# An antibody Fv against ClpS

The starting design is an antibody Fv that sits across a mostly helical face of ClpS, the ATP-dependent Clp protease adapter protein from Hyella patelloides. All structures and binding effects here are model predictions, and experiments might show otherwise.

Target: MTLGTSIAKKSSTSTIRKPAPRYKVLLHNDDFNSMEYVVETLMKTVSGMTQPQAVNIMMETHNSGVGLVITCALEHAEFYCETLCNHGLTSTIEPDE

Starting design: VH: QVQLVQSGAEVKKPGASVKVSCKASGYTEDYVFGHWVRQAPGQGLEYMGWILLTYGKPNYAQKFQGRVTMTRDTSISTVYMEVRRLRSDDTAVYYCATGLSELSVWGQGTLVTVSS VL: DIVMTQSPSSLSASVGDRVTITCRASQNIRNRLHWYQHEPGKAPKLLIYAASSLQGGVTSRFSGSGSGTDFTLTISTLQPEDFATYYCLQTASNIRTFGGGTKVDIK

The two are predicted to dock like this:
Amino acid sequence: MTLGTSIAKKSSTSTIRKPAPRYKVLLHNDDFNSMEYVVETLMKTVSGMTQPQAVNIMMETHNSGVGLVITCALEHAEFYCETLCNHGLTSTIEPDE
Amino acid sequence: QVQLVQSGAEVKKPGASVKVSCKASGYTEDYVFGHWVRQAPGQGLEYMGWILLTYGKPNYAQKFQGRVTMTRDTSISTVYMEVRRLRSDDTAVYYCATGLSELSVWGQGTLVTVSS
Amino acid sequence: DIVMTQSPSSLSASVGDRVTITCRASQNIRNRLHWYQHEPGKAPKLLIYAASSLQGGVTSRFSGSGSGTDFTLTISTLQPEDFATYYCLQTASNIRTFGGGTKVDIK
């Protein structure tokens, strides 16, 4: 008797119907920090962020007034937001609807 | 591990233009902020401005606004810096440089001589 | 622009001397200050970044200190190869500015 697609697989997939709420970490434009400092701080704060990714976020923030840093679970979003603010950047979080 | 190689020395007359190139090799993904610095004979280092390669966005020091143009060609990892309406006091060695916060990697320099 | 005042403009010293060079920023730049060595005919060389961090491959005879507005480069034991001009650079703003430079002549 073969359970090729185990009930555990189906259960895993089915039980993720309502995943934990996710939050956007936002960066807001400021005129006090250099573009390179923003890029450096993003890379040091967000694990695995590459320089091209950080540059894109910095430019989005500069051009639009706000940039999306990452979308993640609330605990991580609060950590990233607090860390960015502690480095002199302006950051907020909001639910990812 | 990025290396920057600049175009060769140039001799120009007053009123002409010069365009210096800076080509990255090696780990070219690190060539993102293209800075330009010059040194006139007997003078200190003078910061000219920078260009963000991926967006082509230049930012010029006030002294160079209106006479300097920085452009790039991302397909060959190259930045160009052009000085127009050259004067004798534009005689200098021109350097390109890159780095995230500091200028850690430099080109070899390009001597531009402006003489009549 | 942020003005960087570097002193002295020149000095003479003997091999083995301790040399101290200073830069003062016109406003608080935190630790966004870097030190370069420059010989004519060569590209400038980064020695110290972020006020006090030694660049890889640079001899530990060089050290940097300071934060905010006042910064110091120290050469602990001057060597013949240290004959050069030294510059500070601020990167707190999008447009960088160099100090005026300090020429170190070996007696």

Numbering is sequential along each chain. Binder residues are marked VH or VL, and unmarked ones belong to ClpS.

VH covers a hydrophobic patch formed by M35, V39, V55 and M59. VL takes the more polar side, hydrogen bonding around the N33–S34 loop and pairing VL R96 with E36 and VL R32 with E40.

## The VH loops over the helices

The first mutant, VH Y55E with VH K57I, ranks worse than the start. In CDR-H2, the tyrosine lies against V55 and M59 and hydrogen bonds to N56, while the lysine rests on M35 and M59. Glutamate probably suits that greasy surface poorly, but the mutant has no reliable pose to check.

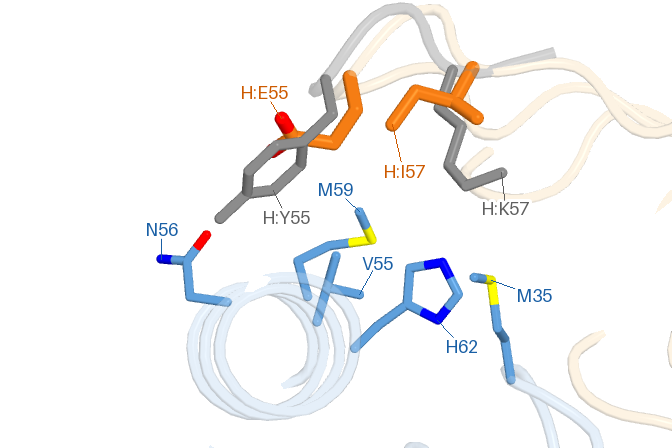
VH Y55E and VH K57I near M35, V55, N56 and M59, with old side chains gray, new ones orange and target residues blue. Here and below, any dashes link polar atoms that lie close in one sampled model; the text counts only contacts that most of the models share.

VH V32I with VH L100I is predicted to weaken binding greatly. The original residues meet Q51 and V39, respectively. The new arrangement is uncertain, though added bulk or shifted branching could spoil a close fit.

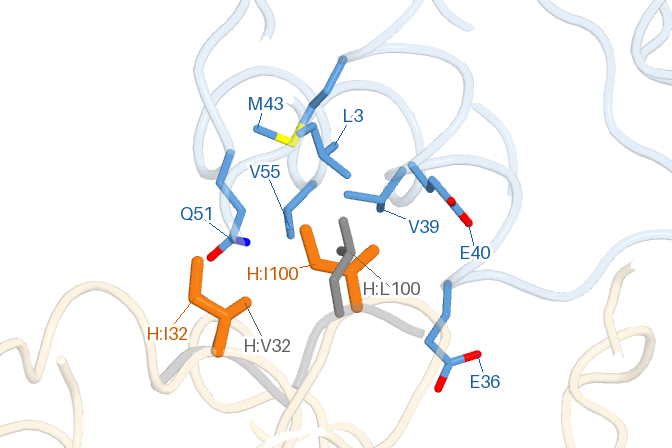
VH V32I and VH L100I with target E36, V39, Q51 and V55.

VH T54S with VH S101G ranks better and becomes the running best. VH 54 only grazes V55 either way. The glycine gives up a hydrogen bond to E40, but VH F33 now reaches V39 and VH H35 hydrogen bonds to E36. Trimming these side chains may let their neighbours settle closer.

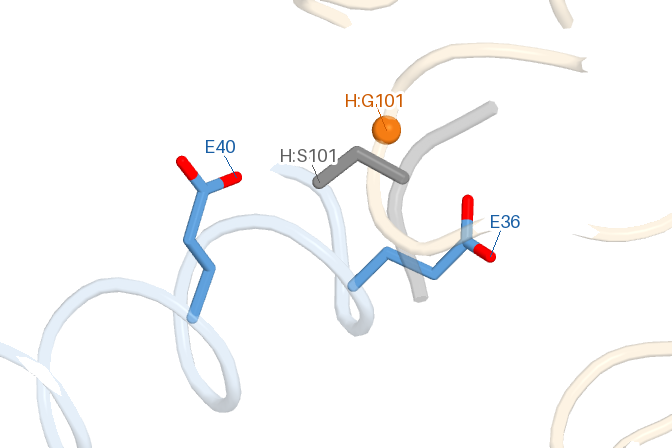
VH S101G beside target E36 and E40.

## Around the glutamates and the adjoining loop

VH G101D with VL S93D is predicted to be strongly deleterious. The glycine sits at the edge of E36, and the serine skims S34. The mutant cannot be placed reliably, but repulsion between the new carboxylates and this acidic surface is plausible.

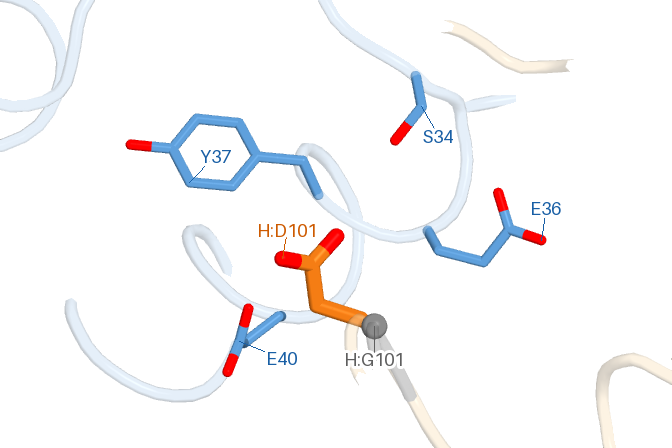
VH G101D with target S34, E36, Y37 and E40.

Combining VH F33W with VH G101N gives what is expected to be a much weaker binder. The phenylalanine nestles among M35, E36 and V39, with the glycine also near E36. Enlarging both may overcrowd the site, though the resulting geometry is unclear.

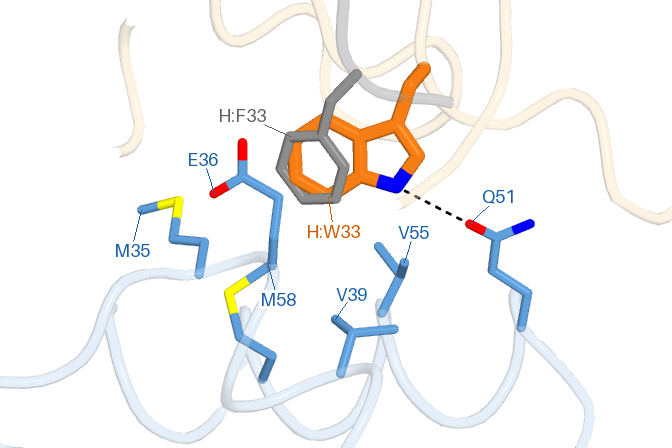
VH F33W among target M35, E36 and V39.

VL R30P with VL A92G ranks far worse. In the running best, the arginine lies on Y37 and hydrogen bonds to N33 and the H87 backbone, while the alanine pairs backbone to backbone with S34. No dependable pose emerges, but proline cannot donate the arginine's bonds, and glycine may loosen CDR-L3.

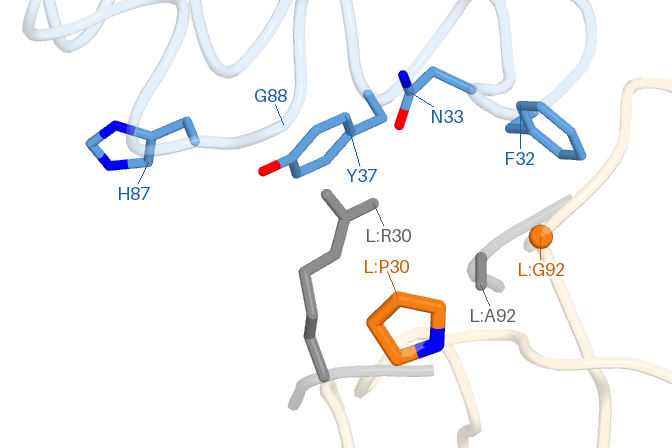
VL R30P and VL A92G near target N33, Y37 and H87.

For VH G99L with VL R32P, the prediction is much weaker binding. The glycine hardly meets E36, whereas the arginine both leans on Y37 and pairs with E40. Losing that charge is a likely cause, although the mutant's placement is unresolved.

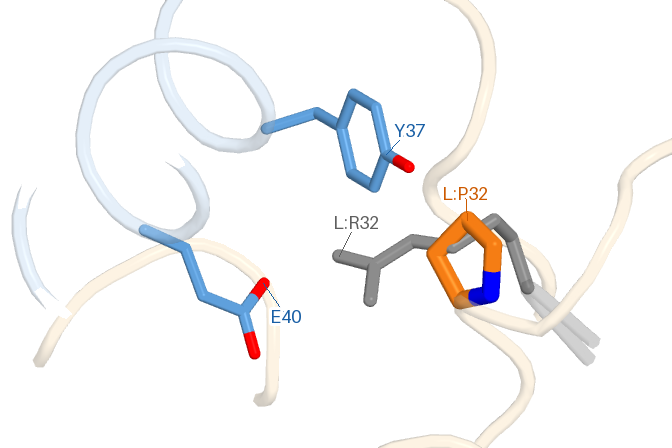
VL R32P opposite target Y37 and E40.

## From Q51 across the methionines to E36

VH V32L with VH G101H is predicted to be highly deleterious. The valine rests against Q51, and the glycine lies just off E36. Both replacements need more room, so crowding is possible, but there is no trustworthy pose to show it.

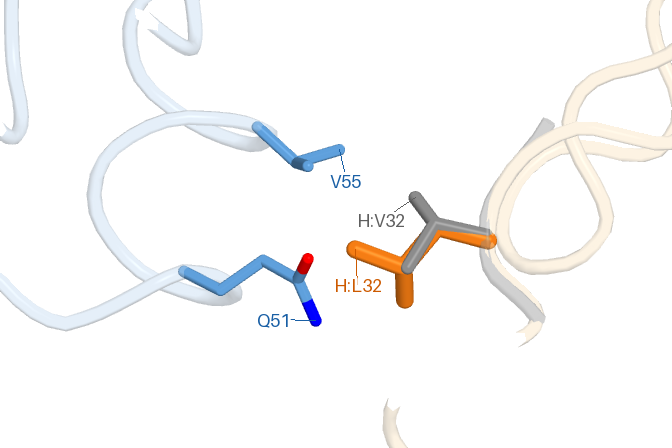
VH V32L laid onto the earlier design's pose, beside target Q51 and V55.

VH K57I with VH G99I ranks far better, and both mutations are carried forward. VH I57 keeps the lysine's contact with M59 but loses M35, and VH 99 still only brushes E36. These contacts do not explain so large a gain, though an uncharged side chain may suit the methionine surface. VH K57I also appeared in the first mutant, so its partner mutation or the background seems to matter.

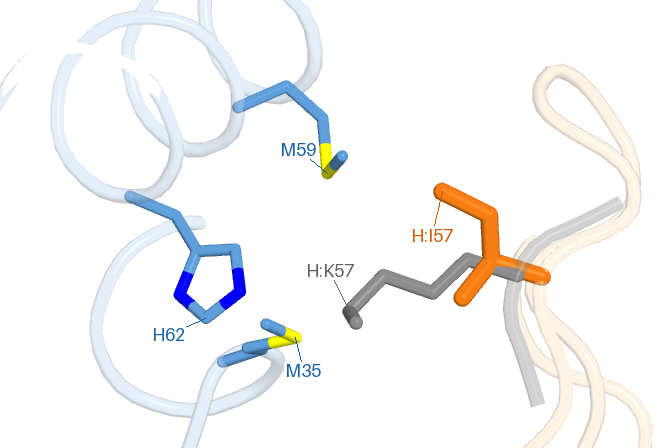
VH K57I near target M35, M59 and H62.

Next, VH P58T with VL R96K is predicted to strengthen binding, giving a new running best. Lysine preserves the salt bridge to E36, and VH 58 makes no lasting target contact before or after. VH I57 now reaches M35, perhaps because replacing the adjacent proline relaxes the backbone, but either mutation could be responsible.

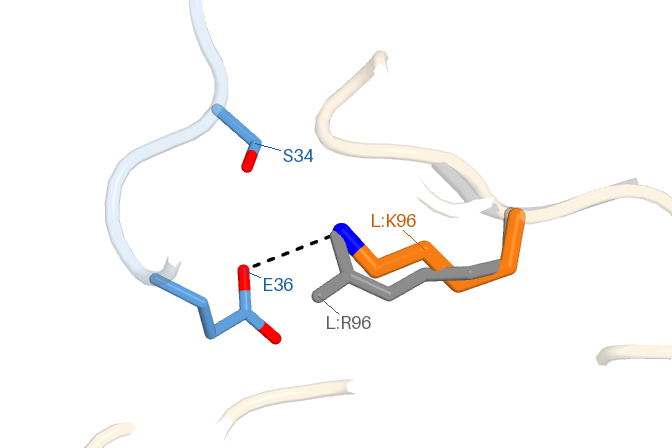
VL R96K beside target S34 and E36.

## CDR-H2 and the hydrophobic patch

VH D30F with VH W50Y ranks worse. VH 30 remains at the fringe of Q51, so the phenylalanine finds little to cover. Tyrosine takes over the tryptophan's contact with M35, but VH I57 slips off that methionine, which may leave it less well enclosed.

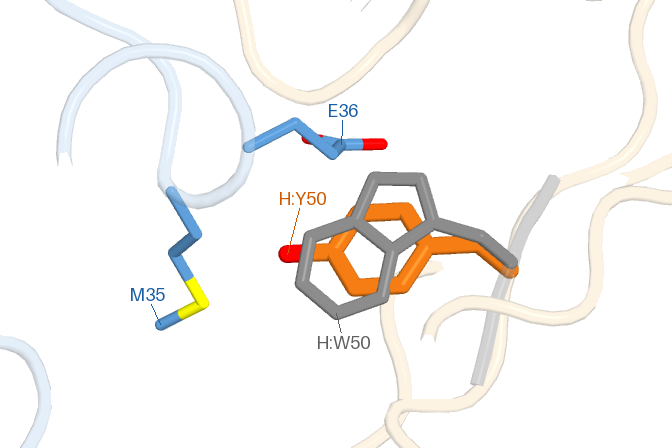
VH W50Y with target M35 and E36.

The mutant carrying VH L52V and VL S93E is expected to be a weaker binder. Leucine spans V55 and M59, whereas the shorter valine scarcely reaches V55. VL 93 stays marginal to S34, but VL A92 loses its backbone bond there and VH I57 loses M35. A contact gained between VH L100 and V39 apparently does not compensate.

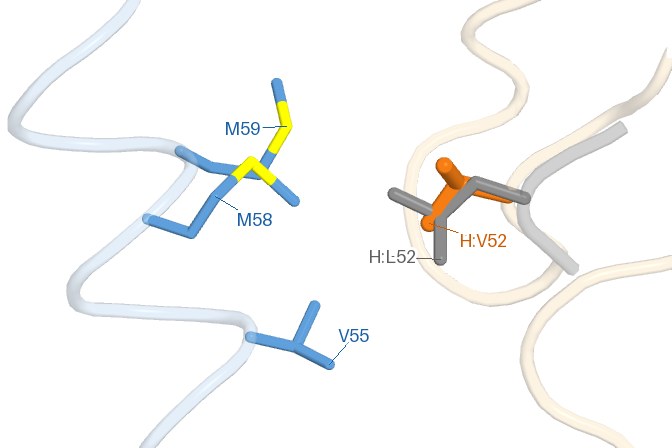
VH L52V facing target V55, M58 and M59.

Together, VH L52F and VH Y55L are predicted to weaken binding sharply. Both original residues cover V55 and M59. The new pose is uncertain, but leucine cannot supply the tyrosine's hydrogen bond to N56, and a rigid ring may fit poorly at VH 52.

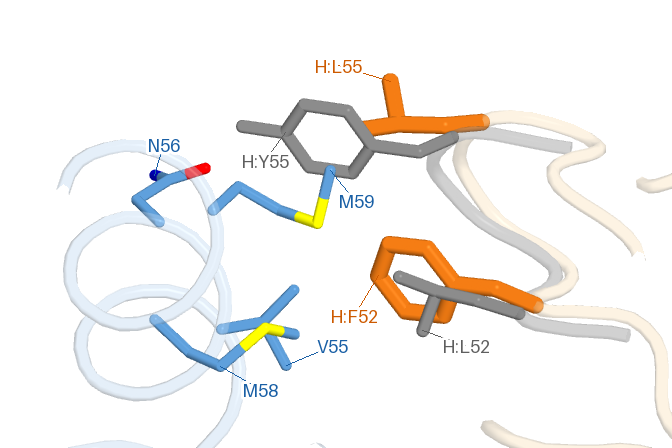
VH L52F and VH Y55L with target V55, N56, M58 and M59.

VH H35W with VH L52M is predicted to be deleterious. Methionine keeps V55 and M59 and adds M58, while tryptophan loses the histidine's light touch on E36. VH L100 gains E36 and Q51, but VH F33 and VH I57 both leave M35, and the VL A92 bond to S34 goes. The grip around M35 may matter more than the added contacts.

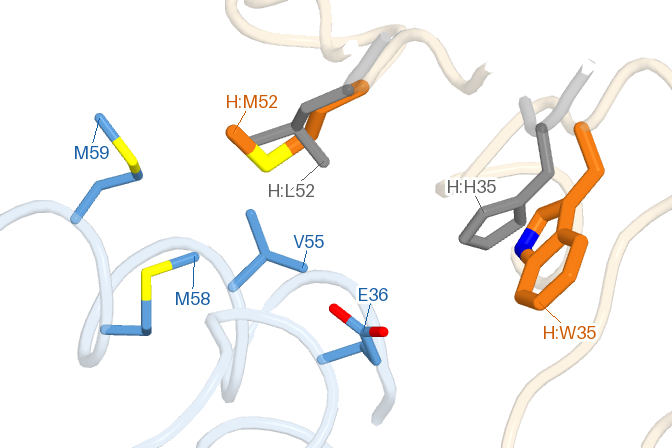
VH L52M and VH H35W with target E36, V55, M58 and M59.

With VH S54I and VH Y55R, the design ranks far worse. Isoleucine settles on P52 and V55, where serine made little contact, and VL R30 picks up F32. However, VH R55 only skims the tyrosine's former partners, without the bond to N56, while VH L52 loses M59 and VH I57 loses M35. Packing across the patch appears to loosen.

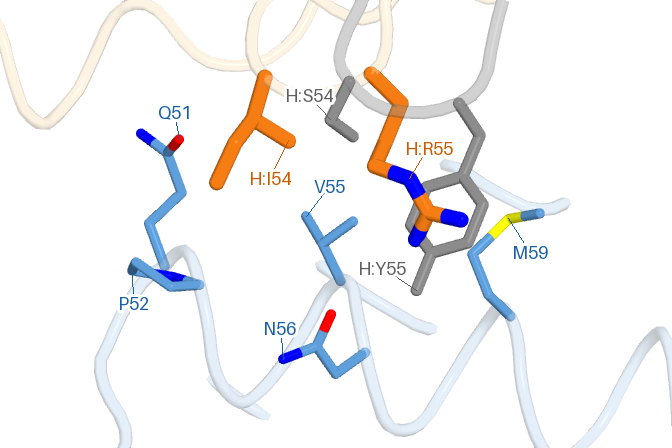
VH Y55R and VH S54I near target P52, V55, N56 and M59.

## The VL side of the interface

VL R32Y with VL N94Y is expected to be a far weaker binder. Tyrosine cannot replace the arginine's salt bridge to E40. The asparagine sits against S34 and hydrogen bonds to the M35 backbone, a short reach for which a ring is probably too large. Without a reliable pose, both explanations are tentative.

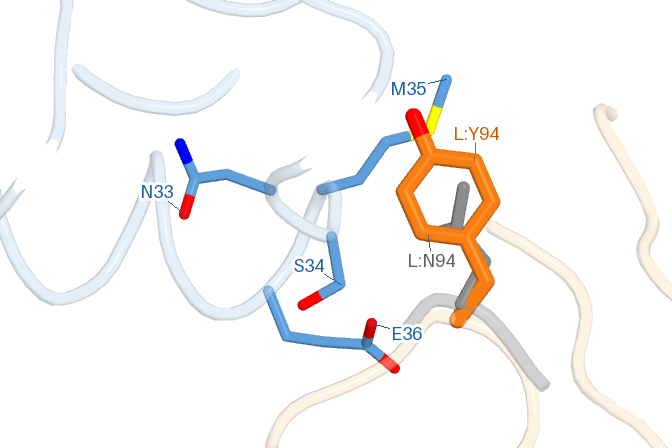
VL N94Y beside target N33, S34, M35 and E36.

## The whole interface

The overall best design carries VH T54S, VH K57I, VH P58T, VH G99I, VH S101G and VL R96K. It ranks far better than the start, and its interface is predicted with confidence.

Final design: VH: QVQLVQSGAEVKKPGASVKVSCKASGYTEDYVFGHWVRQAPGQGLEYMGWILLSYGITNYAQKFQGRVTMTRDTSISTVYMEVRRLRSDDTAVYYCATILGELSVWGQGTLVTVSS VL: DIVMTQSPSSLSASVGDRVTITCRASQNIRNRLHWYQHEPGKAPKLLIYAASSLQGGVTSRFSGSGSGTDFTLTISTLQPEDFATYYCLQTASNIKTFGGGTKVDIK

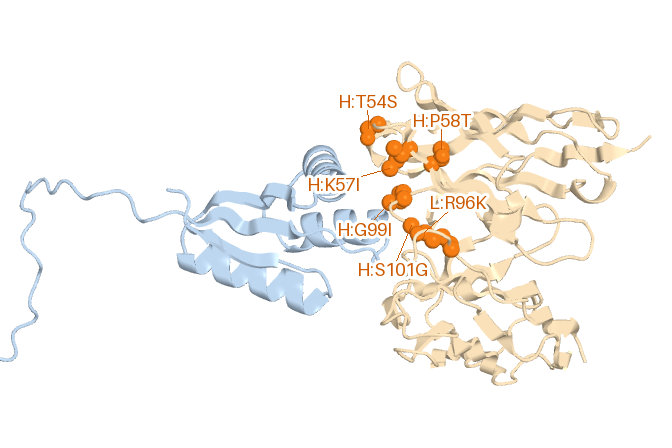
The final complex, with ClpS pale blue, the Fv pale orange and side chains that differ from the start as orange spheres.

The mutations all came in pairs, so preferences at single positions are inferences. Over M35, V39, V55 and M59, the predictions favor a closely fitted hydrophobic cover: aromatic VH F33 and VH W50, aliphatic VH L52 and VH I57, and VH Y55, which also hydrogen bonds to N56. Compact VH V32 suits Q51.

On the polar side, they favor positive charges at VL 32 and VL 96, facing E40 and E36, and hydrogen bonds from VL R30, VL N94 and the VL A92 backbone to the N33–M35 stretch. In CDR-H3 they accommodate isoleucine at VH 99 and prefer glycine at VH 101. They disfavor added acids near the target's glutamates, prolines in place of the CDR-L1 arginines, replacement of VH Y55, and extra bulk at VH 32, VH 33 or VH 101.